Substitutions in a minibinder against a clostridial PRD domain-containing protein

The target is a PRD domain-containing protein from Clostridia, possibly a single domain of it: MKDNVVNRIDLLVQGSVIDFDTGEAIKKIDKELIVNHKICTEDEHYEMFITHLAMSVKRLKEGEKLELTIDEELFNEVKNCPNYYRALDILQNIENIIEIKLPESEKRFVLLHLCNLLERGKST

The starting binder has this sequence: MKKEELNAIIDELLKEYAEEPEREEVRRYILGIASPTAEEGFRDFIKLARNIYGELSEEELRAAEEFAIGEVRRYVKIMILIVLLFMRRRRR

Predicted starting complex, target first:
């Protein structure tokens, strides 16, 4: 089926890995990315990104510390991407939808993925 | 999953997708990104299986673990490829 992301989110809610409100927020983000930014949703990269985001939101709501790190040299390359500022705008929208400010490491992770996803989605 | 198992997966996939001299730099980036997130994701997937199916037989648990390892491998592969794209944008 072509709605693998929505089915994945519903499964995570059904299995109590994320709560209902988180699931609804992630679905809203999914829709915004597809409709407003033309990101290809059949890509396994996109599915992995959305799943990671859902899990990060769950952990943040539970008061857990996210431990990933994005190396400074790697992030400098992210900031040089053509779509970096567009990715910043999308990140702000994500934070508004989930009603949580992401820690710096998670922001960097999201920007890294958005820059790559936006670049690939522009091949029209 | 244990850190040793994850590191073996990372090293296996690095040999497949990254060449010298880039491999060591990619490994550094991947360890920061994937080591904590892959371990967390593995545990969450096992939790999902238990919550949906209830108690798992030994066979079902083994199958769930094998599937979770497959998801970890996919995640690590994707991260390696993305990191390589950023590194190559920087130079050659």
């Amino acid at each position: 089926m072509k709605d693998n992301v929505v089915n994945r989110i519903d499964l995570l809610v059904q299995g109590s890995v994320i709560d209902f409100d988180t699931g609804e927020a992630i679905k809203k983000i999914d829709k915004e990315l597809i409709v407003n930014h033309k990101i290809c949703t059949e890509d396994e990269h996109y599915e992995m990104f959305i799943t990671h985001l859902a899990m990060s939101v769950k952990r943040l709501k539970e008061g857990e510390k996210l431990e990933l790190t994005i190396d400074e040299e790697l992030f400098n390359e992210v900031k040089n991407c053509p779509n970096y500022y567009r990715a910043l705008d999308i990140l702000q929208n994500i934070e508004n939808i989930i009603e949580i400010k992401l820690p710096e490491s998670e922001k960097r992770f999201v920007l890294l993925h958005l820059c790559n996803l936006l670049e690939r989605g522009k091949s029209t | 999953m244990k850190k040793e198992e994850l590191n073996a997966i990372i090293d296996e996939l690095l040999k497949e997708y990254a060449e010298e001299p880039e491999r060591e730099e990619v490994r550094r980036y991947i360890l920061g990104i994937a080591s904590p997130t892959a371990e967390e994701g593995f545990r969450d997937f096992i939790k999902l299986a238990r919550n949906i199916y209830g108690e798992l037989s030994e066979e079902e648990l083994r199958a769930a673990e094998e599937f979770a390892i497959g998801e970890v491998r996919r995640y690590v592969k994707i991260m390696i490829l993305i990191v390589l794209l950023f590194m190559r944008r920087r130079r050659r």

All structures here are computed, and the effect of each substitution is inferred from those predictions rather than measured.

The first step tests E65→K in the binder's third helix, and predicted binding falls below that of the starting design, which remains the reference. Neither side chain holds a steady contact with the target. Elsewhere, binder K77 gains a salt bridge to target E44 and binder R28 loses one to target E73, but these shifts do not clearly explain the loss.

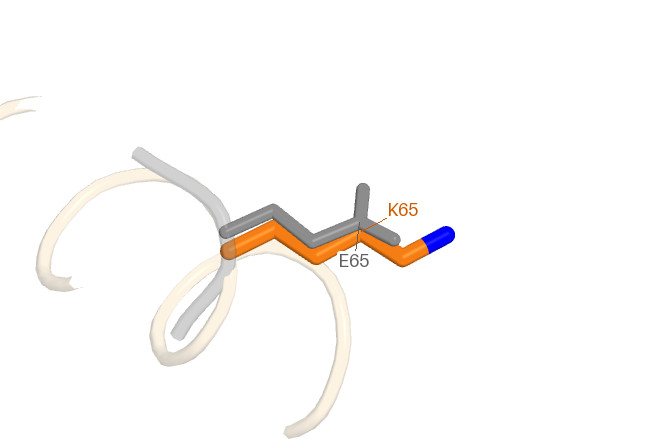
Close-up of E65→K, with the old side chain gray and the new one orange; target residues, blue in close-ups, are too distant to appear here. Here and below, any dashes link polar atoms that lie close in one sampled model; the text follows the consensus of the predictions, so the two can differ.

With I33→V in the binder's second helix, the modelled interaction is undermined. Valine still lies against target I70 and F109, and its backbone gains a hydrogen bond to that of target T69. Being a carbon smaller, it may fill this hydrophobic patch less completely.

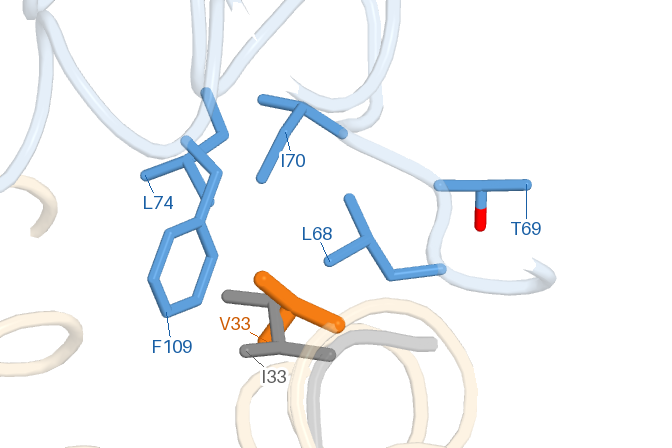
I33→V with target L68, T69, I70, L74 and F109.

Relative to the reference, R90→L near the end of the third helix makes a poorer predicted binder. The arginine rests against target E77, and the leucine touches both target E73 and E77. A hydrocarbon side chain probably suits this acidic surface less well than a positive one.

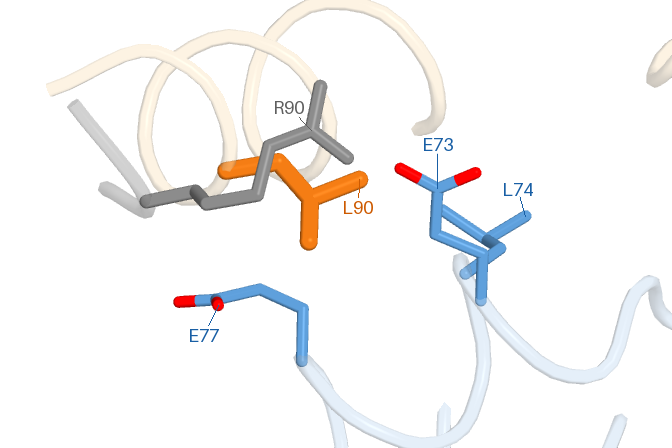
R90→L beside target E73, L74 and E77.

After R28→N in the second helix and I82→L in the third, the binder is expected to roughly match the reference in affinity, and neither substitution is kept. Asparagine gives up the arginine's salt bridges to target D71 and E73. Leucine stays against target L112 and N116 while trading target H45 for H113. Both changes may be tolerated, or one may offset the other.

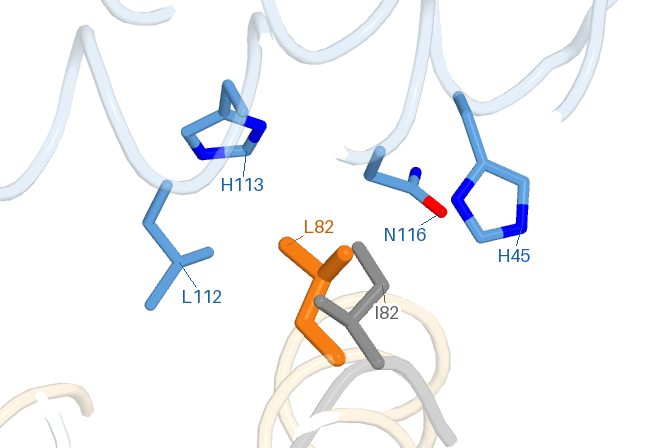
I82→L among target H45, L112, H113 and N116.

The next step examines R28→Y alone, and the result is a loss in predicted binding. Tyrosine only grazes target D71, where arginine pairs with both target D71 and E73, and the neighboring binder Y29 loses its hydrogen bond to target E73. Since the asparagine variant holds level without the charge, a poor fit of the bulky ring may contribute.

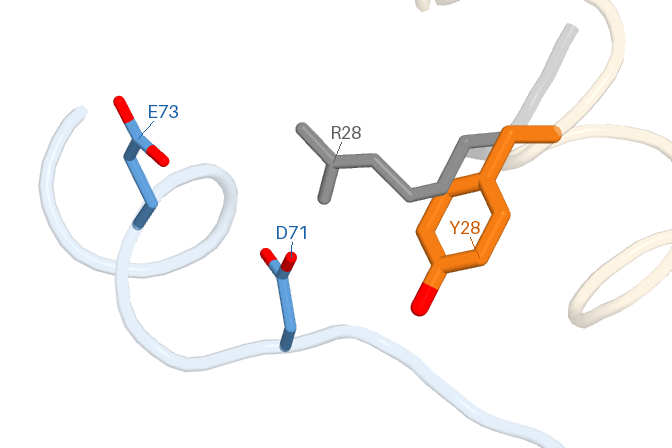
R28→Y near target D71 and E73.

With R28→L and F86→D together, the computed interaction is severely undermined. The binder cannot be placed reliably on the target, so its new contacts are unknown. In the reference, F86 on the third helix nestles among target L74, E77, V78, C81 and L112. Aspartate would put a negative charge into a largely hydrophobic site beside a glutamate, a plausible cause, though the removal of binder R28 may share the blame.

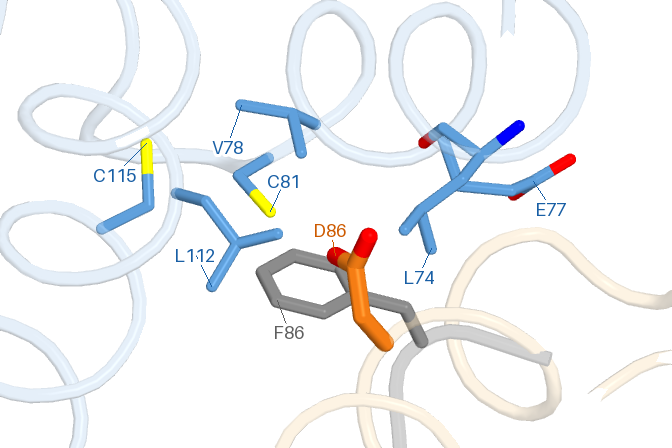
F86→D laid onto the earlier design's pose, with target L74, E77, V78, C81, L112 and C115.

Compared with the reference, M79→F and V83→I in the third helix make a far poorer predicted binder. Binder position 79 moves from target H113 to F109, and position 83 goes from brushing target L74 to resting firmly on it. Hydrogen bonds from binder Y29 to target E73 and from binder G32 to target T69 disappear. The added bulk may shift how the helices sit, but neither substitution can be singled out.

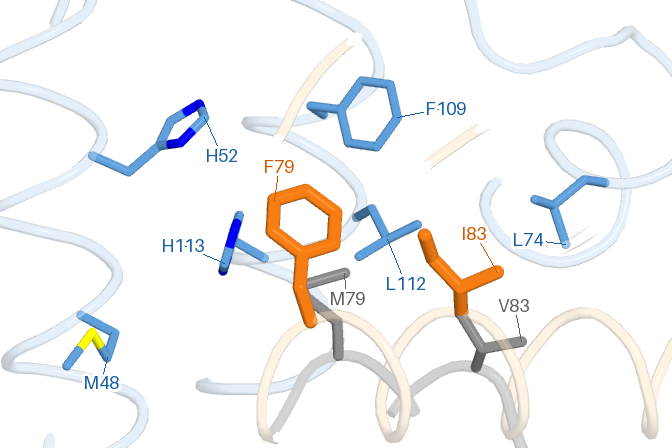
M79→F and V83→I with target M48, H52, L74, F109, L112 and H113.

After I78→V in the third helix, the binder shows a predicted gain in affinity, and this variant becomes the reference. Valine meets the same target residues as isoleucine, E44, H45 and M48, so the local contacts do not explain the gain. The smaller side chain may let the helices settle differently, as binder F45 now reaches target M55, binder I52 reaches target Q14, and binder K77 pairs with target E44.

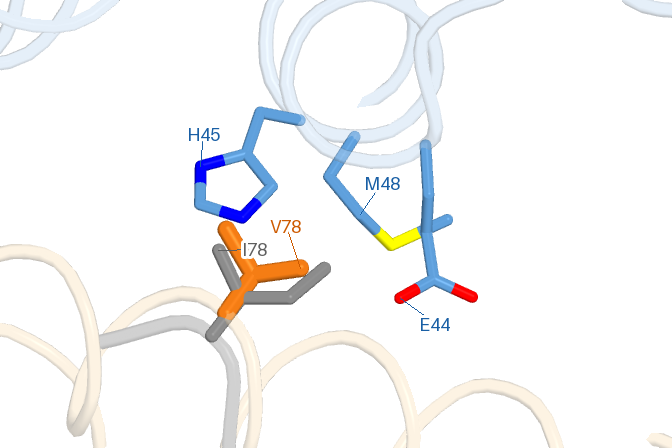
I78→V against target E44, H45 and M48.

When F45→W in the second helix and L85→R in the third are tested together, predicted binding improves, and both join V78 in the new reference. Tryptophan keeps the phenylalanine's contact with target M55 and extends its larger ring to target R8 and L12. Where leucine only skims target N116 and E119, arginine forms a hydrogen bond to the former and a salt bridge to the latter, despite the nearby positive charge of target R120. Either substitution, or both, could supply the gain.

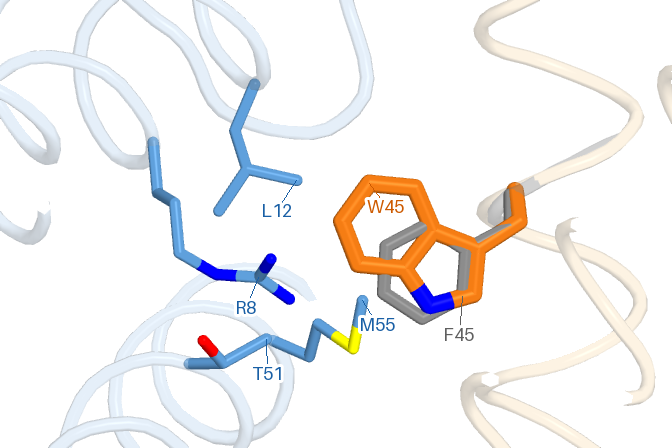
F45→W with target R8, L12, T51 and M55.

Owing to D44→L in the second helix, the modelled interaction is weakened. Leucine preserves the contacts with target V17 and M55 and leans on target K58, but cannot replace the aspartate's salt bridges to target K58 and R59. Charge pairing seems to matter more here than added hydrophobic surface.

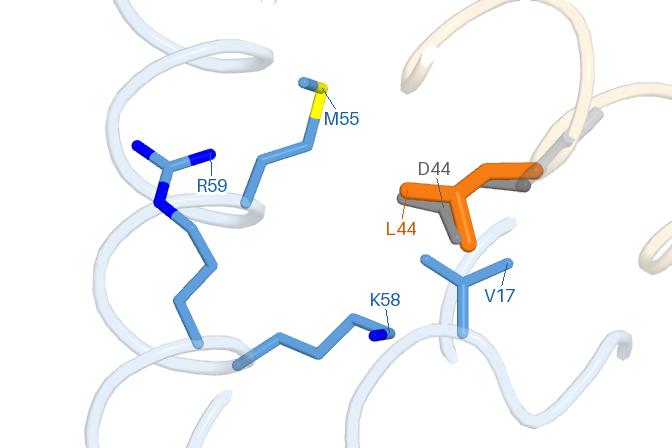
D44→L beside target V17, M55, K58 and R59.

Relative to the reference, I33→G gives a weaker predicted binder. Isoleucine lies against target I70 and shares a backbone hydrogen bond with target T69, whereas glycine hardly reaches target L68 and T69. As with valine, reduced hydrophobic filling is a likely cause, and glycine may also loosen the helix.

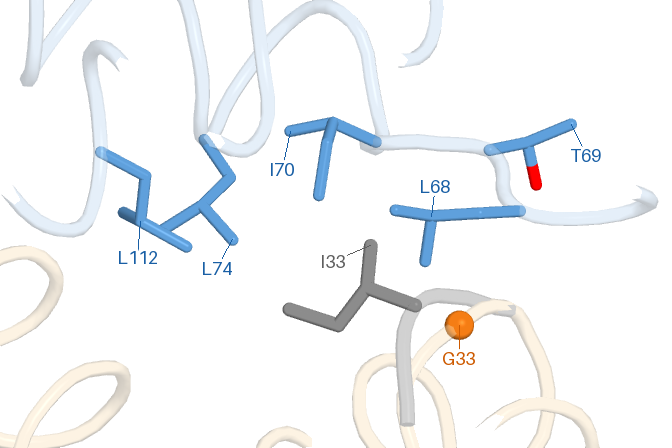
I33→G with target L68, T69, I70, L74 and L112.

After I52→V in the second helix and K77→L in the third, expected affinity is about level with the reference, which stays in place. Valine retains contact with target Q14 but not G15, and leucine gives up the lysine's salt bridge to target E44. Neither lost contact appears essential, although the substitutions are not tested separately.

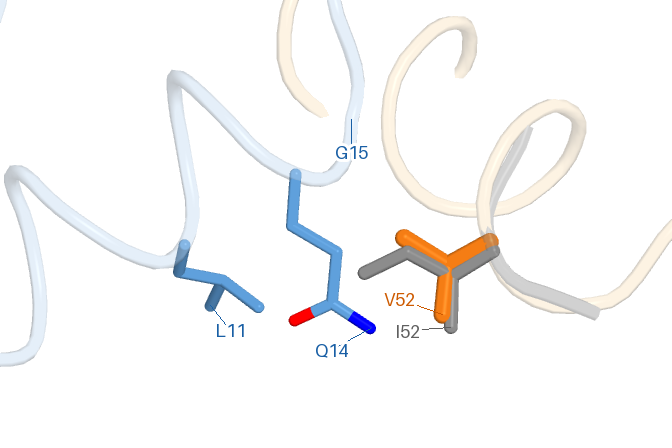
I52→V near target L11, Q14 and G15.

Testing K47→Y in the second helix with Y75→N in the third yields a loss in predicted binding. Binder Y47 rests on target S16 in place of the lysine's hydrogen bond to that residue's backbone, and it removes a positive charge near target K58. Binder N75 still touches target M48 but lacks the ring's contact with target H52. Either change could be responsible.

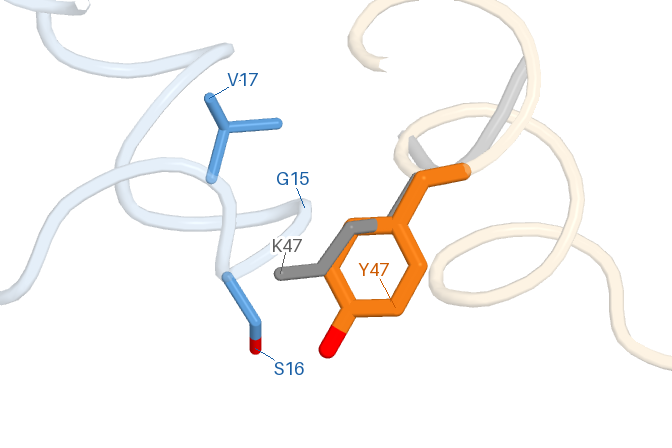
K47→Y beside target G15, S16 and V17.

With Y75→T alone, the computed interaction is undermined. Like asparagine, threonine keeps target M48 and loses target H52. This isolates a cost at binder position 75 and suggests that a large ring spanning both target residues serves better than a short polar side chain.

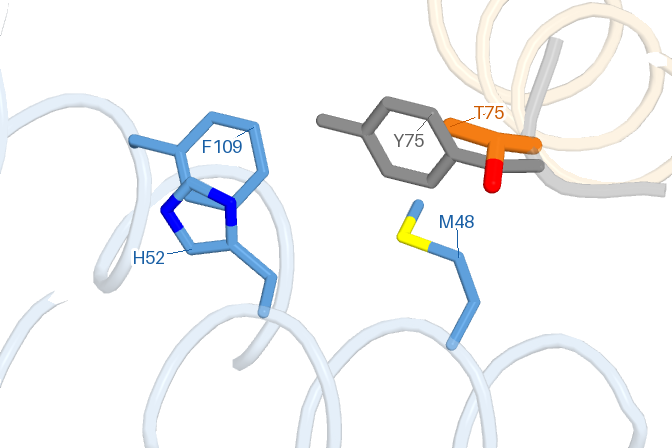
Y75→T with target M48, H52 and F109.

Against the reference, R28→H and N51→S in the second helix make a roughly equivalent predicted binder, and they are not carried forward. Histidine replaces the salt bridge to target D71 with a hydrogen bond. Serine, like asparagine, touches target G15 and donates a hydrogen bond to its backbone. Keeping these polar partners may explain the parity.

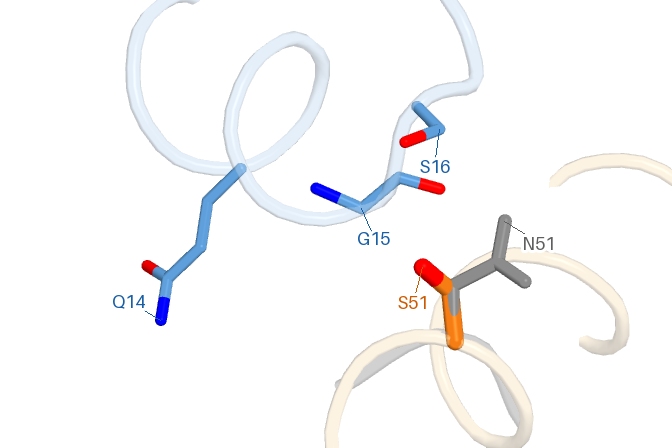
N51→S near target Q14, G15 and S16.

After R28→D and I33→R, the binder is expected to lose affinity relative to the reference. Aspartate forfeits the salt bridge to target D71 and may be repelled by it. Binder R33 lies along target L68, T69, I70 and F109 and pairs with target E106, but the backbone hydrogen bonds from binder positions 32 and 33 to target T69 are gone. The new contacts apparently fail to compensate, and the cost cannot be assigned to one substitution.

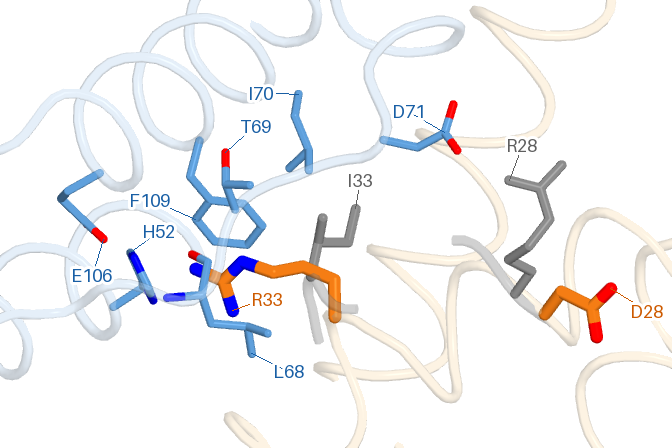
I33→R and R28→D with target L68, T69, I70, D71, E106 and F109.

For W45→Q combined with E71→W in the third helix, the result is a drop in predicted binding. Glutamine forms a hydrogen bond to target R8 but gives up the ring's contacts with target L12 and M55. Binder W71 lies against target M48 and T51, at the price of the glutamate's salt bridge to target R8. The loss could reflect reduced hydrophobic cover at position 45, the missing charge pair, or both.

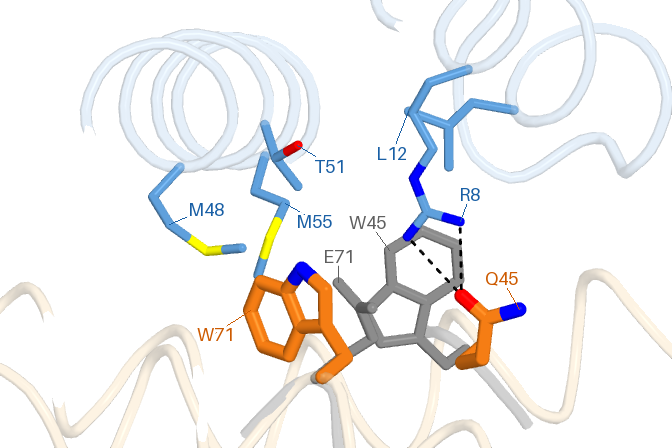
W45→Q and E71→W with target R8, L12, M48, T51 and M55.

With T37→I in the second helix, the modelled interaction is essentially undisturbed, and the reference stands. Threonine makes only glancing contact with target H52, L66 and L68, while isoleucine sits against target H52, L68 and F109. The contacts do not explain why this fuller packing brings no gain.

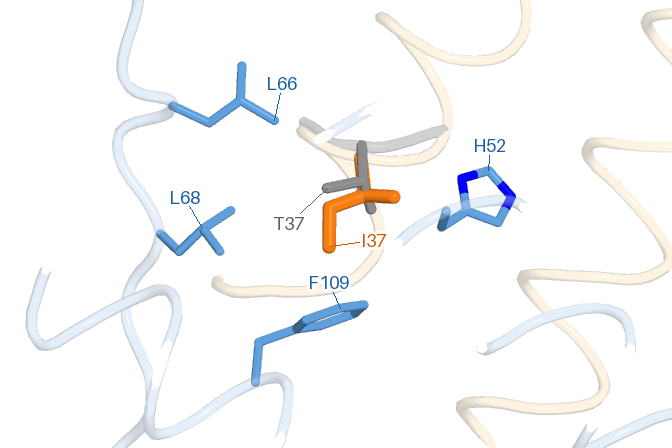
T37→I among target H52, L66, L68 and F109.

The best design overall carries I78→V, F45→W and L85→R, has a confidently modelled interface, and is predicted to bind far better than the start: MKKEELNAIIDELLKEYAEEPEREEVRRYILGIASPTAEEGFRDWIKLARNIYGELSEEELRAAEEFAIGEVRRYVKVMILIVLRFMRRRRR

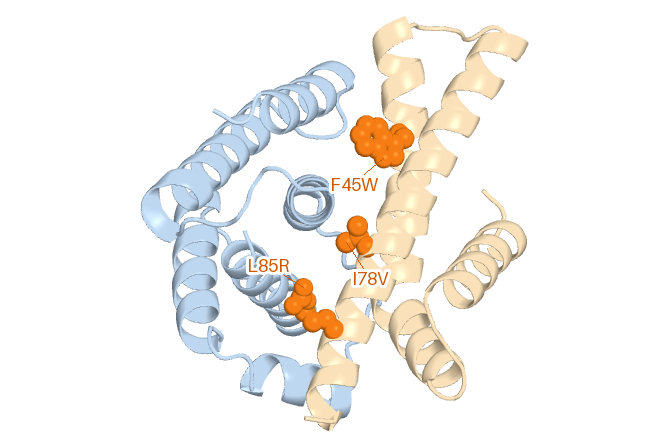
The whole final complex, with the target pale blue, the binder pale orange and the side chains changed by F45→W, I78→V and L85→R as orange spheres.

The predictions favor a binder whose second and third helices cover the target's hydrophobic patches and match the charges around them. On the second helix, they favor isoleucine at 33 against target I70, with the adjoining backbone bonded to target T69, and an acidic residue at 44 facing target K58 and R59. On the third, they favor tyrosine at 75 across target M48 and H52, the compact valine at 78, and arginine at 90 beside target E73 and E77. A large hydrophobic residue at 86, against target V78 and L112, probably matters too. Tryptophan at 45, over target R8, L12 and M55, and arginine at 85, by target N116 and E119, are favored as a pair.

Binder positions 37, 51, 52, 77 and 82 appear to tolerate the alternatives tried, mostly on evidence from paired substitutions, and position 28 seems to accept histidine or asparagine but not tyrosine. The predictions argue against shrinking binder residues 33 or 75 and against replacing the charges at 44 or 90 with leucine. They also disfavor lysine at 65, for no evident reason. The largest predicted losses come from paired substitutions that put aspartate at 86 or add bulk at both 79 and 83, so those changes warrant the most caution.